Designing a minibinder against an anti-sigma factor antagonist

The target is an anti-sigma factor antagonist from Planctomycetota, or possibly one domain of it. Its site is mostly helical, with one stretch running from serine to lysine and a neighbouring one rich in aliphatic side chains.

The target sequence: MSVETRSGCVSRLSRNSIPSAHTKRRLPMAESEELEIDVETHEGATVMKPVGDVDLSRSPVLRNAIRSALNDKPDKLIVELSGVSYMDSSGVATLVEAMQITRKIQAKLVLCNLTDRVQSIFEIARLDQVFTITDDLDSAKAV

The starting binder, of 91 residues: SGLTKPQILRLVKRLHRELTRAQRRAAAEAEALGGGPRGRRASRRARDIAIILDLIAHLIQRIEATDDEEYIEELFQLIMFNINRVREYLA

Predicted starting complex, target first:
Amino acid sequence: MSVETRSGCVSRLSRNSIPSAHTKRRLPMAESEELEIDVETHEGATVMKPVGDVDLSRSPVLRNAIRSALNDKPDKLIVELSGVSYMDSSGVATLVEAMQITRKIQAKLVLCNLTDRVQSIFEIARLDQVFTITDDLDSAKAV
Amino acid sequence: SGLTKPQILRLVKRLHRELTRAQRRAAAEAEALGGGPRGRRASRRARDIAIILDLIAHLIQRIEATDDEEYIEELFQLIMFNINRVREYLA
């Protein structure tokens, strides 16, 4: 069973309103900077795939999606991170909150497919020792 | 830990401020070493420390936002673990 959900579309901003000899975009809040989150269910697990950067401005989108998914009290939440090339400390703190929530509802949290840059931040803060991290989605499903 | 939420916040905020000042000194020292191998290593270390301190700041904000005692204790332990790692880098 699968559920595909897109979030983050509510807060999109256009480029600036000052035209030139050709259409000029607003400030750098273009649509390509939105965080898209694909969500589906697989055998009692919710698989969440954010696509885009997770920074201070976009981590609330991830936080809201996680909280919404965990309201359904799945047995497992898998966050598939192959689409995230950049994450700062606000994104990491959001995943720490997810870990606390999953613990409270007796669910598992598994992260998988970390890109090299995101893996580095986890290693710097020793979060690779705190989270359950697998190399791929199939391994995450097996946890 | 035996500490109340206000006691935890006072402690971790004080340590965070102290280590932030120390990181600024480490970054300045790294800049003074220049772009050679020693300077680049010092710059990477200063950046890693800054990343850890930024995470600590976000975790402190999460403590401020919750009354869940078990969560506060979990956050406190993670903060202190990383504070001690920063101290080791700076020692």
């Amino acid at each position: 069973m699968s559920v595909e959900t897109r979030s983050g579309c509510v807060s999109r901003l256009s480029r600036n309103s000052i035209p030139s000899a050709h259409t000029k975009r607003r400030l750098p809040m273009a649509e390509s900077e939105e965080l898209e989150i694909d969500v589906e269910t697989h055998e009692g697990a919710t698989v969440m795939k954010p696509v885009g950067d997770v920074d201070l401005s976009r981590s609330p989108v991830l936080r809201n999606a996680i909280r919404s998914a965990l309201n359904d009290k799945p047995d497992k939440l898998i966050v598939e991170l192959s689409g995230v090339s950049y994450m700062d400390s606000s994104g990491v703190a959001t995943l720490v909150e997810a870990m606390q929530i999953t613990r409270k509802i007796q669910a598992k949290l598994v992260l998988c497919n970390l890109t090299d840059r995101v893996q580095s931040i986890f290693e710097i803060a020793r979060l690779d020792q705190v989270f359950t991290i697998t190399d791929d989605l199939d391994s995450a499903k097996a946890v | 830990s035996g500490l109340t939420k206000p006691q935890i916040l006072r402690l971790v905020k004080r340590l965070h401020r102290e280590l932030t000042r120390a990181q600024r000194r480490a970054a300045a020292e790294a800049e003074a070493l220049g772009g050679g191998p020693r300077g680049r290593r010092a710059s990477r270390r200063a950046r890693d420390i800054a990343i850890i301190l930024d995470l600590i700041a976000h975790l402190i904000q999460r403590i401020e936002a919750t009354d869940d005692e078990e969560y506060i204790e979990e956050l406190f332990q993670l903060i202190m673990f990383n504070i001690n790692r920063v101290r080791e880098y700076l020692a």

Binder helices 2 and 3 face the site, which includes target residues S89 to K104 and I121 to V130. All structures and binding effects described here are computed, and none has been observed experimentally. Each mutant is made from the best design so far and compared with it.

1. What does I51F, an aromatic ring in binder helix 2, do? Predicted affinity stays about the same. I51 rests against target I124, and the phenylalanine reaches further, to target D88, S89 and I121 as well. Meanwhile, hydrogen bonds from the binder to target S89 and T94 disappear, so the gains and losses may cancel. The mutation is not kept.

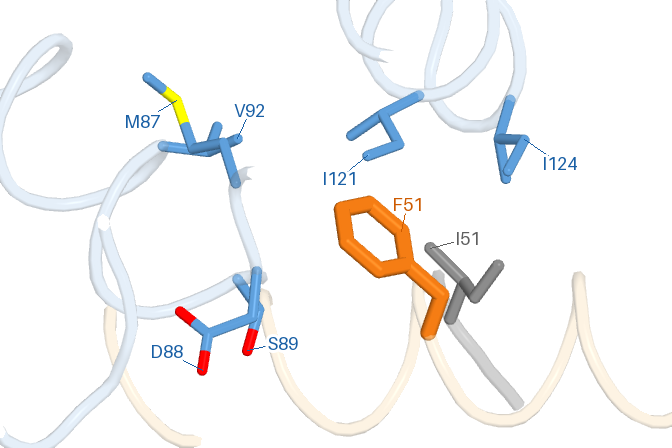
I51F near target D88, S89, I121 and I124, with the old side chain gray, the new one orange and target residues blue. Throughout, dashed lines are the polar contacts of just the one model drawn; some don't hold up in repeat predictions, and the text doesn't count them.

2. And E74Y, in binder helix 3? The predicted effect is negative. The glutamate forms a salt bridge with target R103, whereas the tyrosine lies against target M99 and Q100. Contact from a neutral ring apparently cannot make up for the charge pair, and E74 stays.

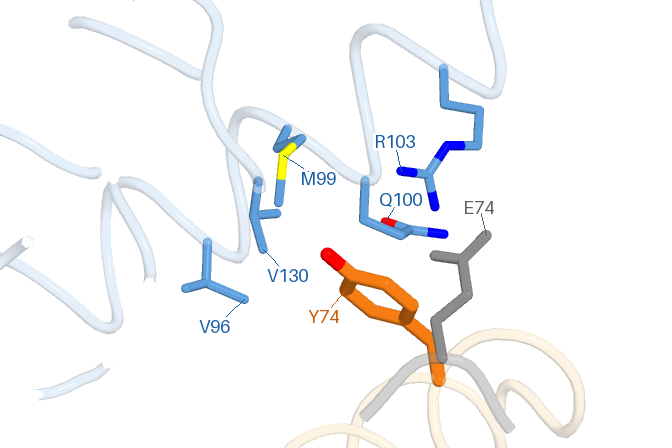
E74Y with target M99, Q100 and R103.

3. What happens with L55N, in helix 2? Predicted affinity falls sharply. L55 touches target S89 and V92 and makes a backbone hydrogen bond to S89. With asparagine, the binder cannot be placed reliably on the target, so there are no new contacts to interpret. A polar amide probably suits this partly hydrophobic spot poorly, and the leucine remains.

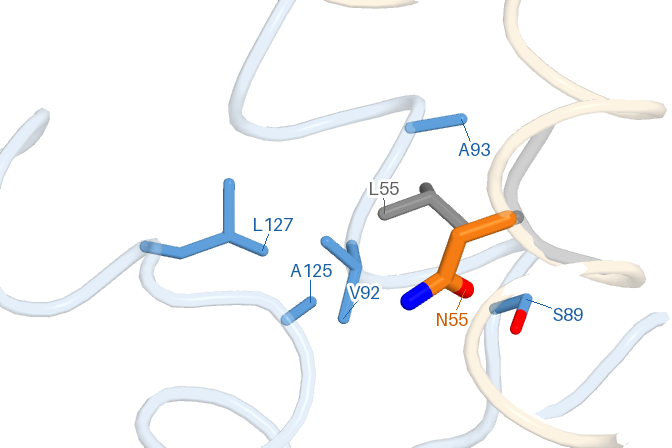
L55N laid onto the earlier design's pose, near target S89, V92 and A93.

4. How do I52L, D54S and R62M fare together in helix 2? The modelled interaction gets stronger. L52 keeps the isoleucine's contact with target I124 and adds A125. S54 gives up the aspartate's hydrogen bond to target S89 and only grazes it. R62 has hydrogen bonds to target A93 and T94 and a salt bridge with E97, but also sits near the like charge of target R63. M62 instead lies along target A93, V96 and E97. Added nonpolar contact and relief from repulsion could both help, though no single mutation can take the credit. All three are carried forward.

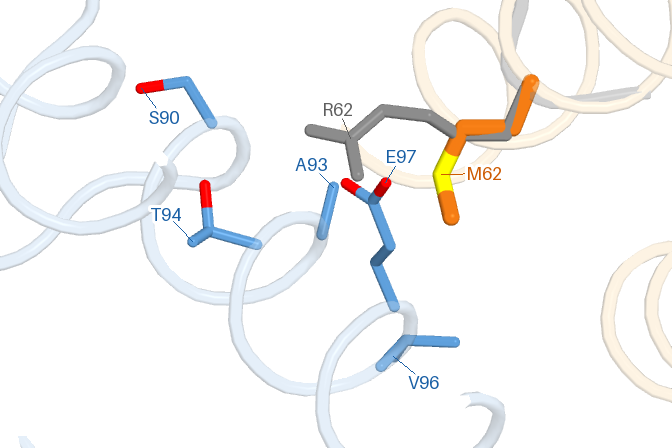
R62M with target A93, T94, V96 and E97.

5. What comes of R85Y, in helix 3? The result is a large predicted loss. R85 hydrogen-bonds to the backbone of target I124 and lies against target R126, despite their like charges. The tyrosine keeps only the R126 contact, and the backbone hydrogen bonds from binder I51 and L55 to target S89 also vanish. The long, flexible arginine may help seat the binder in a way a rigid ring cannot, and it is retained.

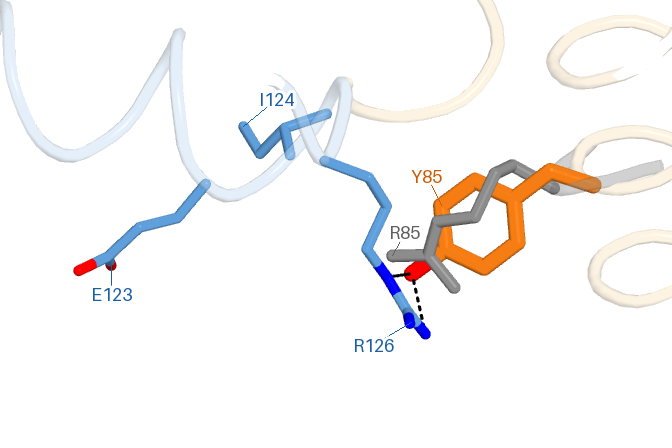
R85Y with target E123, I124 and R126.

6. What about Y71D, near the start of helix 3? Predicted affinity rises. The tyrosine simply leans on target Q100. The aspartate keeps that contact, adds a backbone hydrogen bond to Q100, and forms salt bridges with target R103 and K104. Binder E74 and L75 now engage Q100 too, and L59 meets target V96. An acid suits this basic patch, but the benefit may also come from the helix settling better without the ring. This becomes the best design so far.

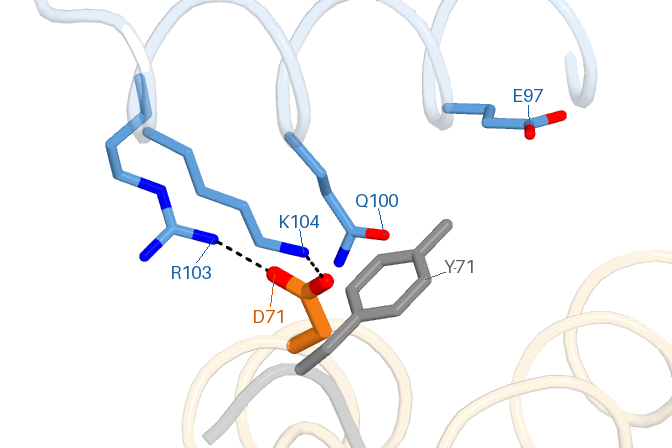
Y71D with target Q100, R103 and K104.

7. What does L55A do in helix 2? The modelled interaction gets much weaker. In the best design so far, the leucine covers target V92 and A93, while alanine only brushes target S89. Binder S54 and H58 pick up hydrogen bonds to S89, and I51 loses its own. Since alanine is nonpolar too, the position seems to need leucine's size and shape as well as its hydrophobicity. The mutant is dropped.

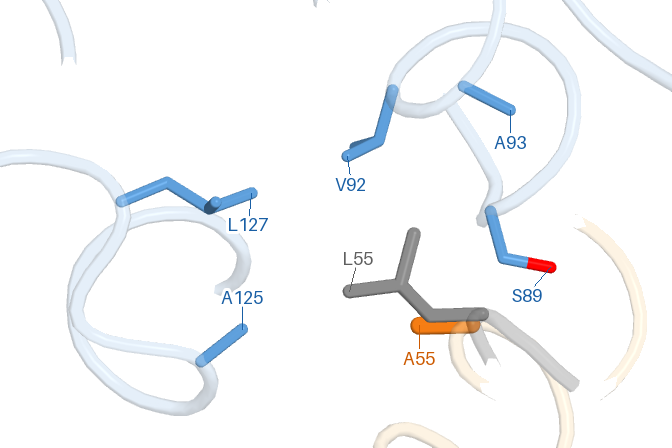
L55A with target S89, V92 and A93.

8. What follows from combining I51E and H58N in helix 2 with R85E in helix 3? The predicted effect is strongly negative. E51 trades contact with target I124 and a backbone hydrogen bond to S89 for a salt bridge with target R117. N58 hydrogen-bonds to target S89 but lacks the histidine's contact with S90. E85 pairs with target R126 but loses the hydrogen bond to the I124 backbone. The blame cannot be divided, but new salt bridges evidently do not guarantee a predicted gain. None of the three is kept.

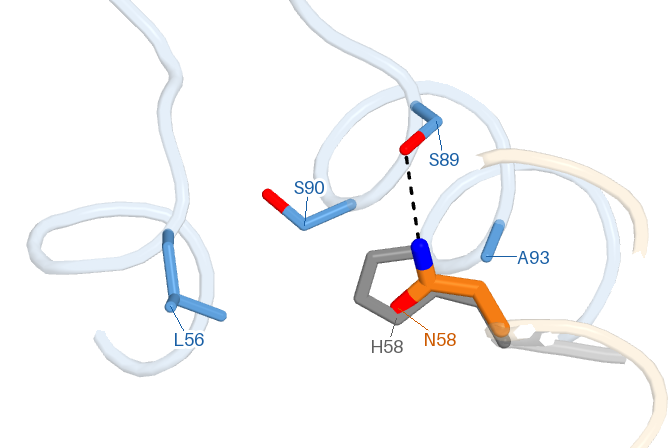
H58N with target L56, S89, S90 and A93.

9. Does H16K, in binder helix 1, matter? Predicted affinity is essentially unchanged. Neither side chain makes a lasting contact with the target. The salt bridge between binder D71 and target R103 drops out, at no evident cost. H16 stays.

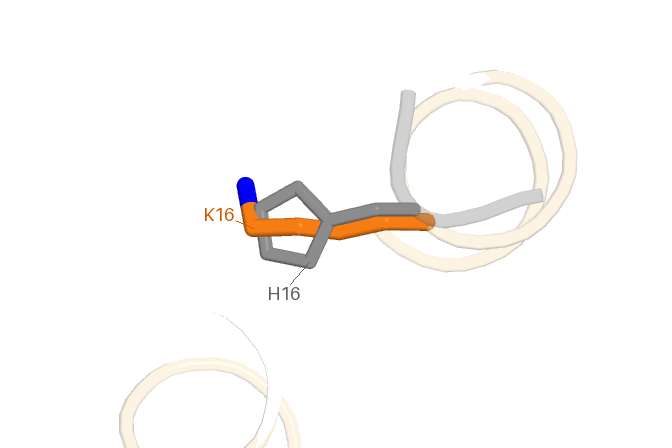
H16K, with no target residue close enough to be drawn.

10. What about reversing a charge in helix 2, with D48R? The predicted effect is neutral. Both side chains rest against target I124 and neither forms a salt bridge, which may explain why the sign of the charge matters so little. The mutation is not adopted.

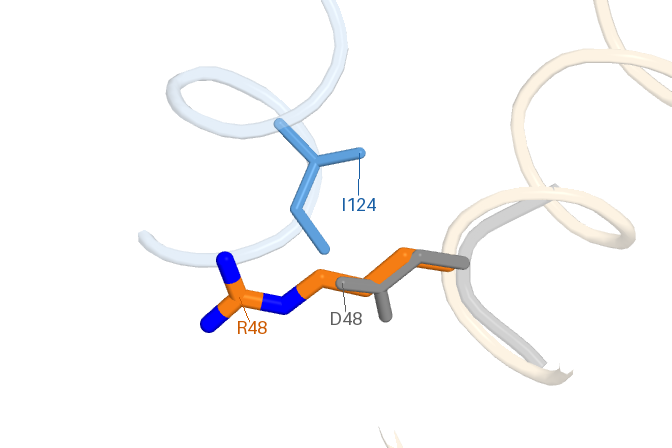
D48R beside target I124.

11. And a reversal in helix 3, D71R? The modelled interaction is about as strong as before. The arginine gives up the salt bridges with target R103 and K104 but finds target E97 and hydrogen-bonds to Q100, while binder E70 pairs with K104. With partners of both signs nearby, either charge seems workable. Both residues also make the backbone hydrogen bond to target Q100 that the tyrosine lacks. D71 remains.

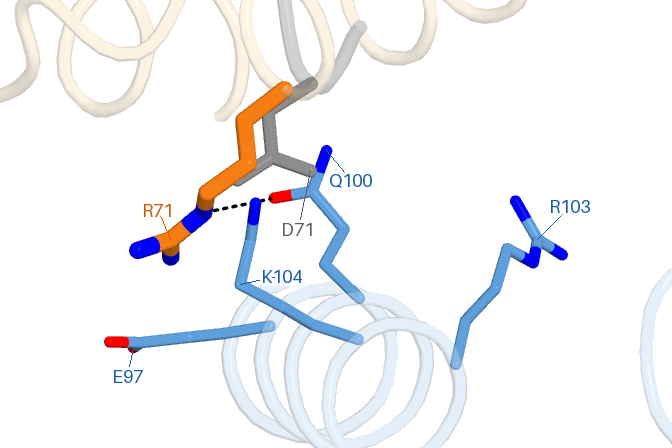
D71R with target E97, Q100, R103 and K104.

12. How does the binder respond to L55F in helix 2, with N82D and R85Y in helix 3? Predicted affinity falls. F55 spreads beyond target V92 and A93 to V96, A125 and L127, but lacks the leucine's backbone hydrogen bond to S89. D82, like the asparagine, only skims the target near A125. Y85 again has no hydrogen bond to target I124. R85Y gives a predicted loss by itself, so this result cannot tell us whether F55 is harmful. The set is discarded.

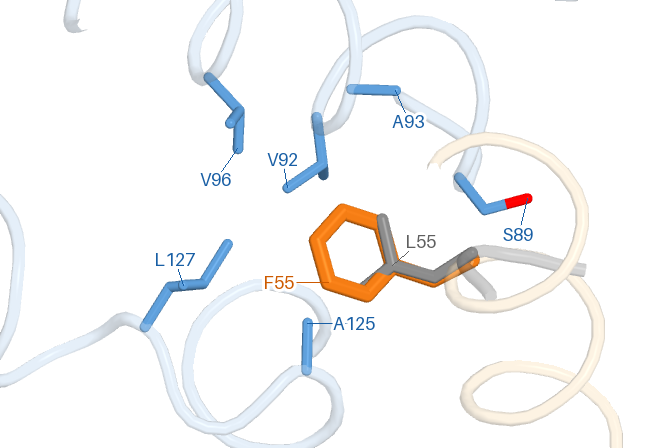
L55F with target V92, A93, V96, A125 and L127.

13. What do L55M in helix 2 and E74L and Y89M in helix 3 do together? They bring a large predicted loss. M55 touches target V92 and A125 but lets go of A93 and the backbone hydrogen bond to S89. L74 still meets target Q100 but cannot hydrogen-bond to it or pair with R103. Binder residue 89 goes from slight contact with target I124 to no stable contact. Positions 55 and 74 are both sensitive when changed alone, so either or both could be responsible. Nothing is carried forward.

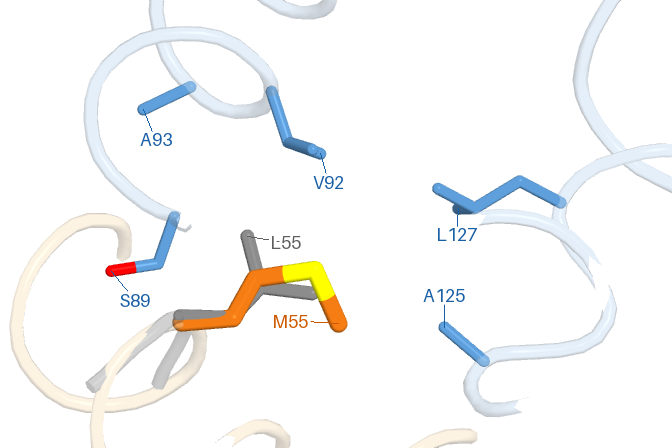
L55M with target S89, V92, A93 and A125.

14. What is the effect of N82F, in helix 3? It gives a predicted gain. The asparagine hardly reaches target A125, whereas the phenylalanine sits against both A125 and L127. Nearby, binder L78 gains contact with target V130, and F81 with Q129. The ring probably fills hydrophobic space that the small amide leaves open. This is now the best design so far.

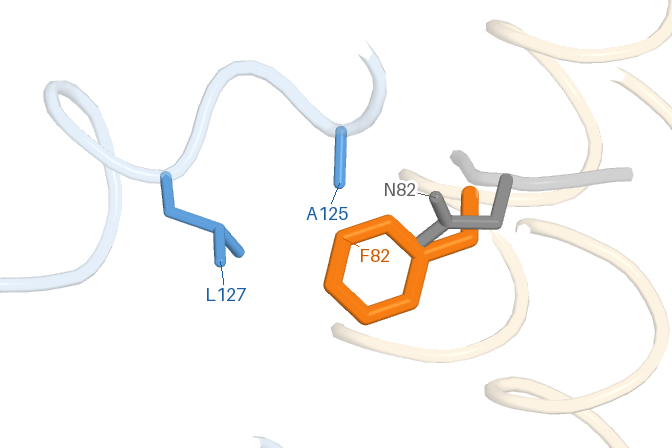
N82F with target A125 and L127.

15. What happens with L75H, R85Y and E88Q, all in helix 3? Predicted affinity falls steeply. H75 keeps the leucine's contact with target Q100 and adds a hydrogen bond, while Q88 loses the glutamate's salt bridge with target R126. Y85 does hydrogen-bond to the target I124 backbone this time, so that bond alone may not explain arginine's advantage. As with R85Y alone, binder I51 and L55 lose their backbone hydrogen bonds to target S89. That makes R85Y a likely contributor, though it is not isolated here. The mutant is set aside.

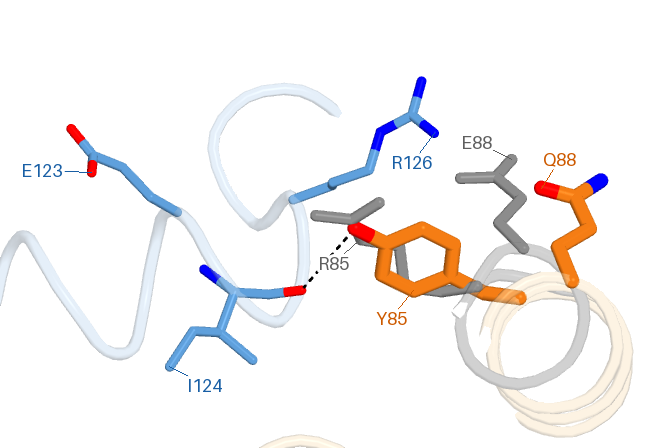
R85Y and E88Q with target E123, I124 and R126.

16. What does E88R, in helix 3, do by itself? There is no clear predicted gain or loss. The salt bridge with target R126 disappears, and the arginine finds no steady partner. That pair appears dispensable, perhaps because it lies at the edge of the interface. E88 stays.

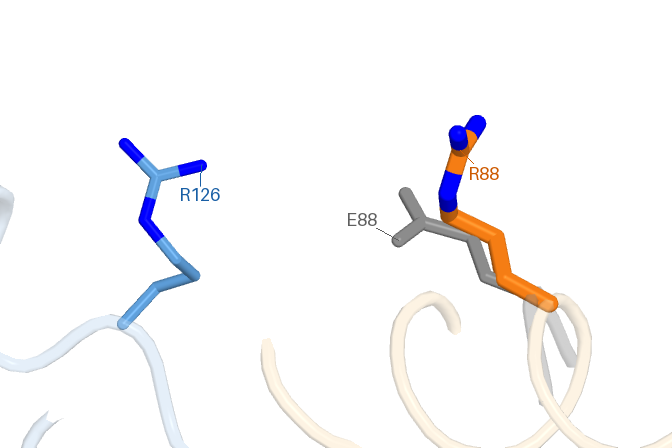
E88R near target R126.

17. And shortening an acid in helix 3, with E70D? Predicted affinity holds about level. The glutamate's salt bridge with target R103 goes, and the aspartate makes no lasting contact. Binder D71 and E74 also pair with R103, which may make E70 redundant. The mutation is not kept.

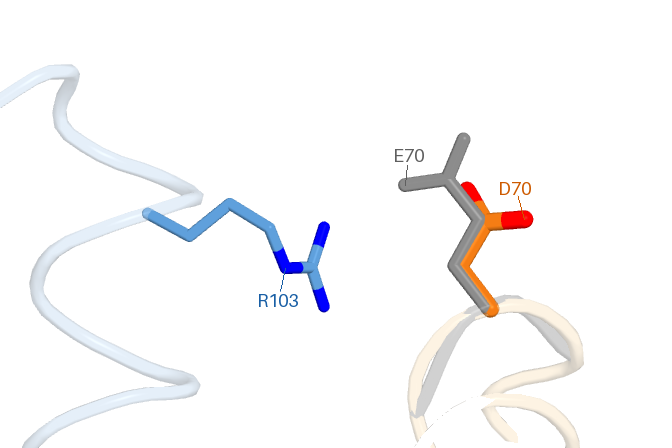
E70D near target R103.

The best design overall is mutant 14, which carries I52L, D54S, R62M, Y71D and N82F. Its predicted affinity is far higher than that of the starting binder, and its interface is modelled with confidence.

Its sequence: SGLTKPQILRLVKRLHRELTRAQRRAAAEAEALGGGPRGRRASRRARDIAILLSLIAHLIQMIEATDDEEDIEELFQLIMFFINRVREYLA

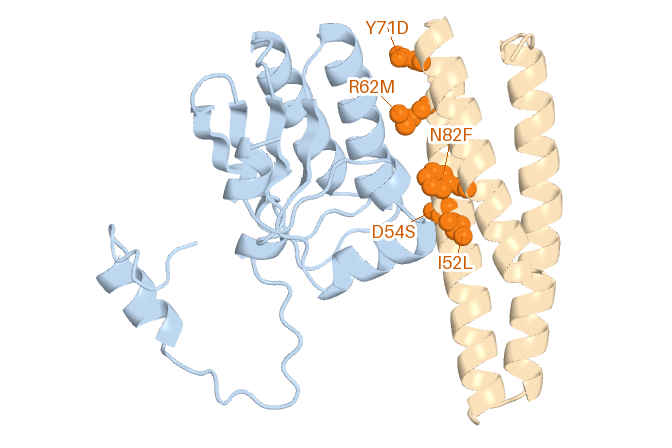
The whole final complex, with the target pale blue, the binder pale orange and the side chains that differ from the start shown as orange spheres.

So what does this target want from a binder? The predictions favor a hydrophobic centre, with binder L55 against target V92 and a large nonpolar side chain such as F82 against target A125 and L127. Binder L52, L59, M62 and L78 extend that surface over target I124, A93, V96 and V130, though none is tested alone. On the polar side, the predictions favor glutamate at binder position 74, facing target Q100 and R103, and a charged residue rather than tyrosine at 71. They also favor keeping binder R85 by the target I124 backbone, despite the like charge of target R126.

Binder positions 16, 48, 70 and 88 tolerate the substitutions tried, and 51 accepts phenylalanine. The changes to avoid, by these predictions, are a small or polar residue at binder position 55, loss of the acid at 74, and tyrosine at 85.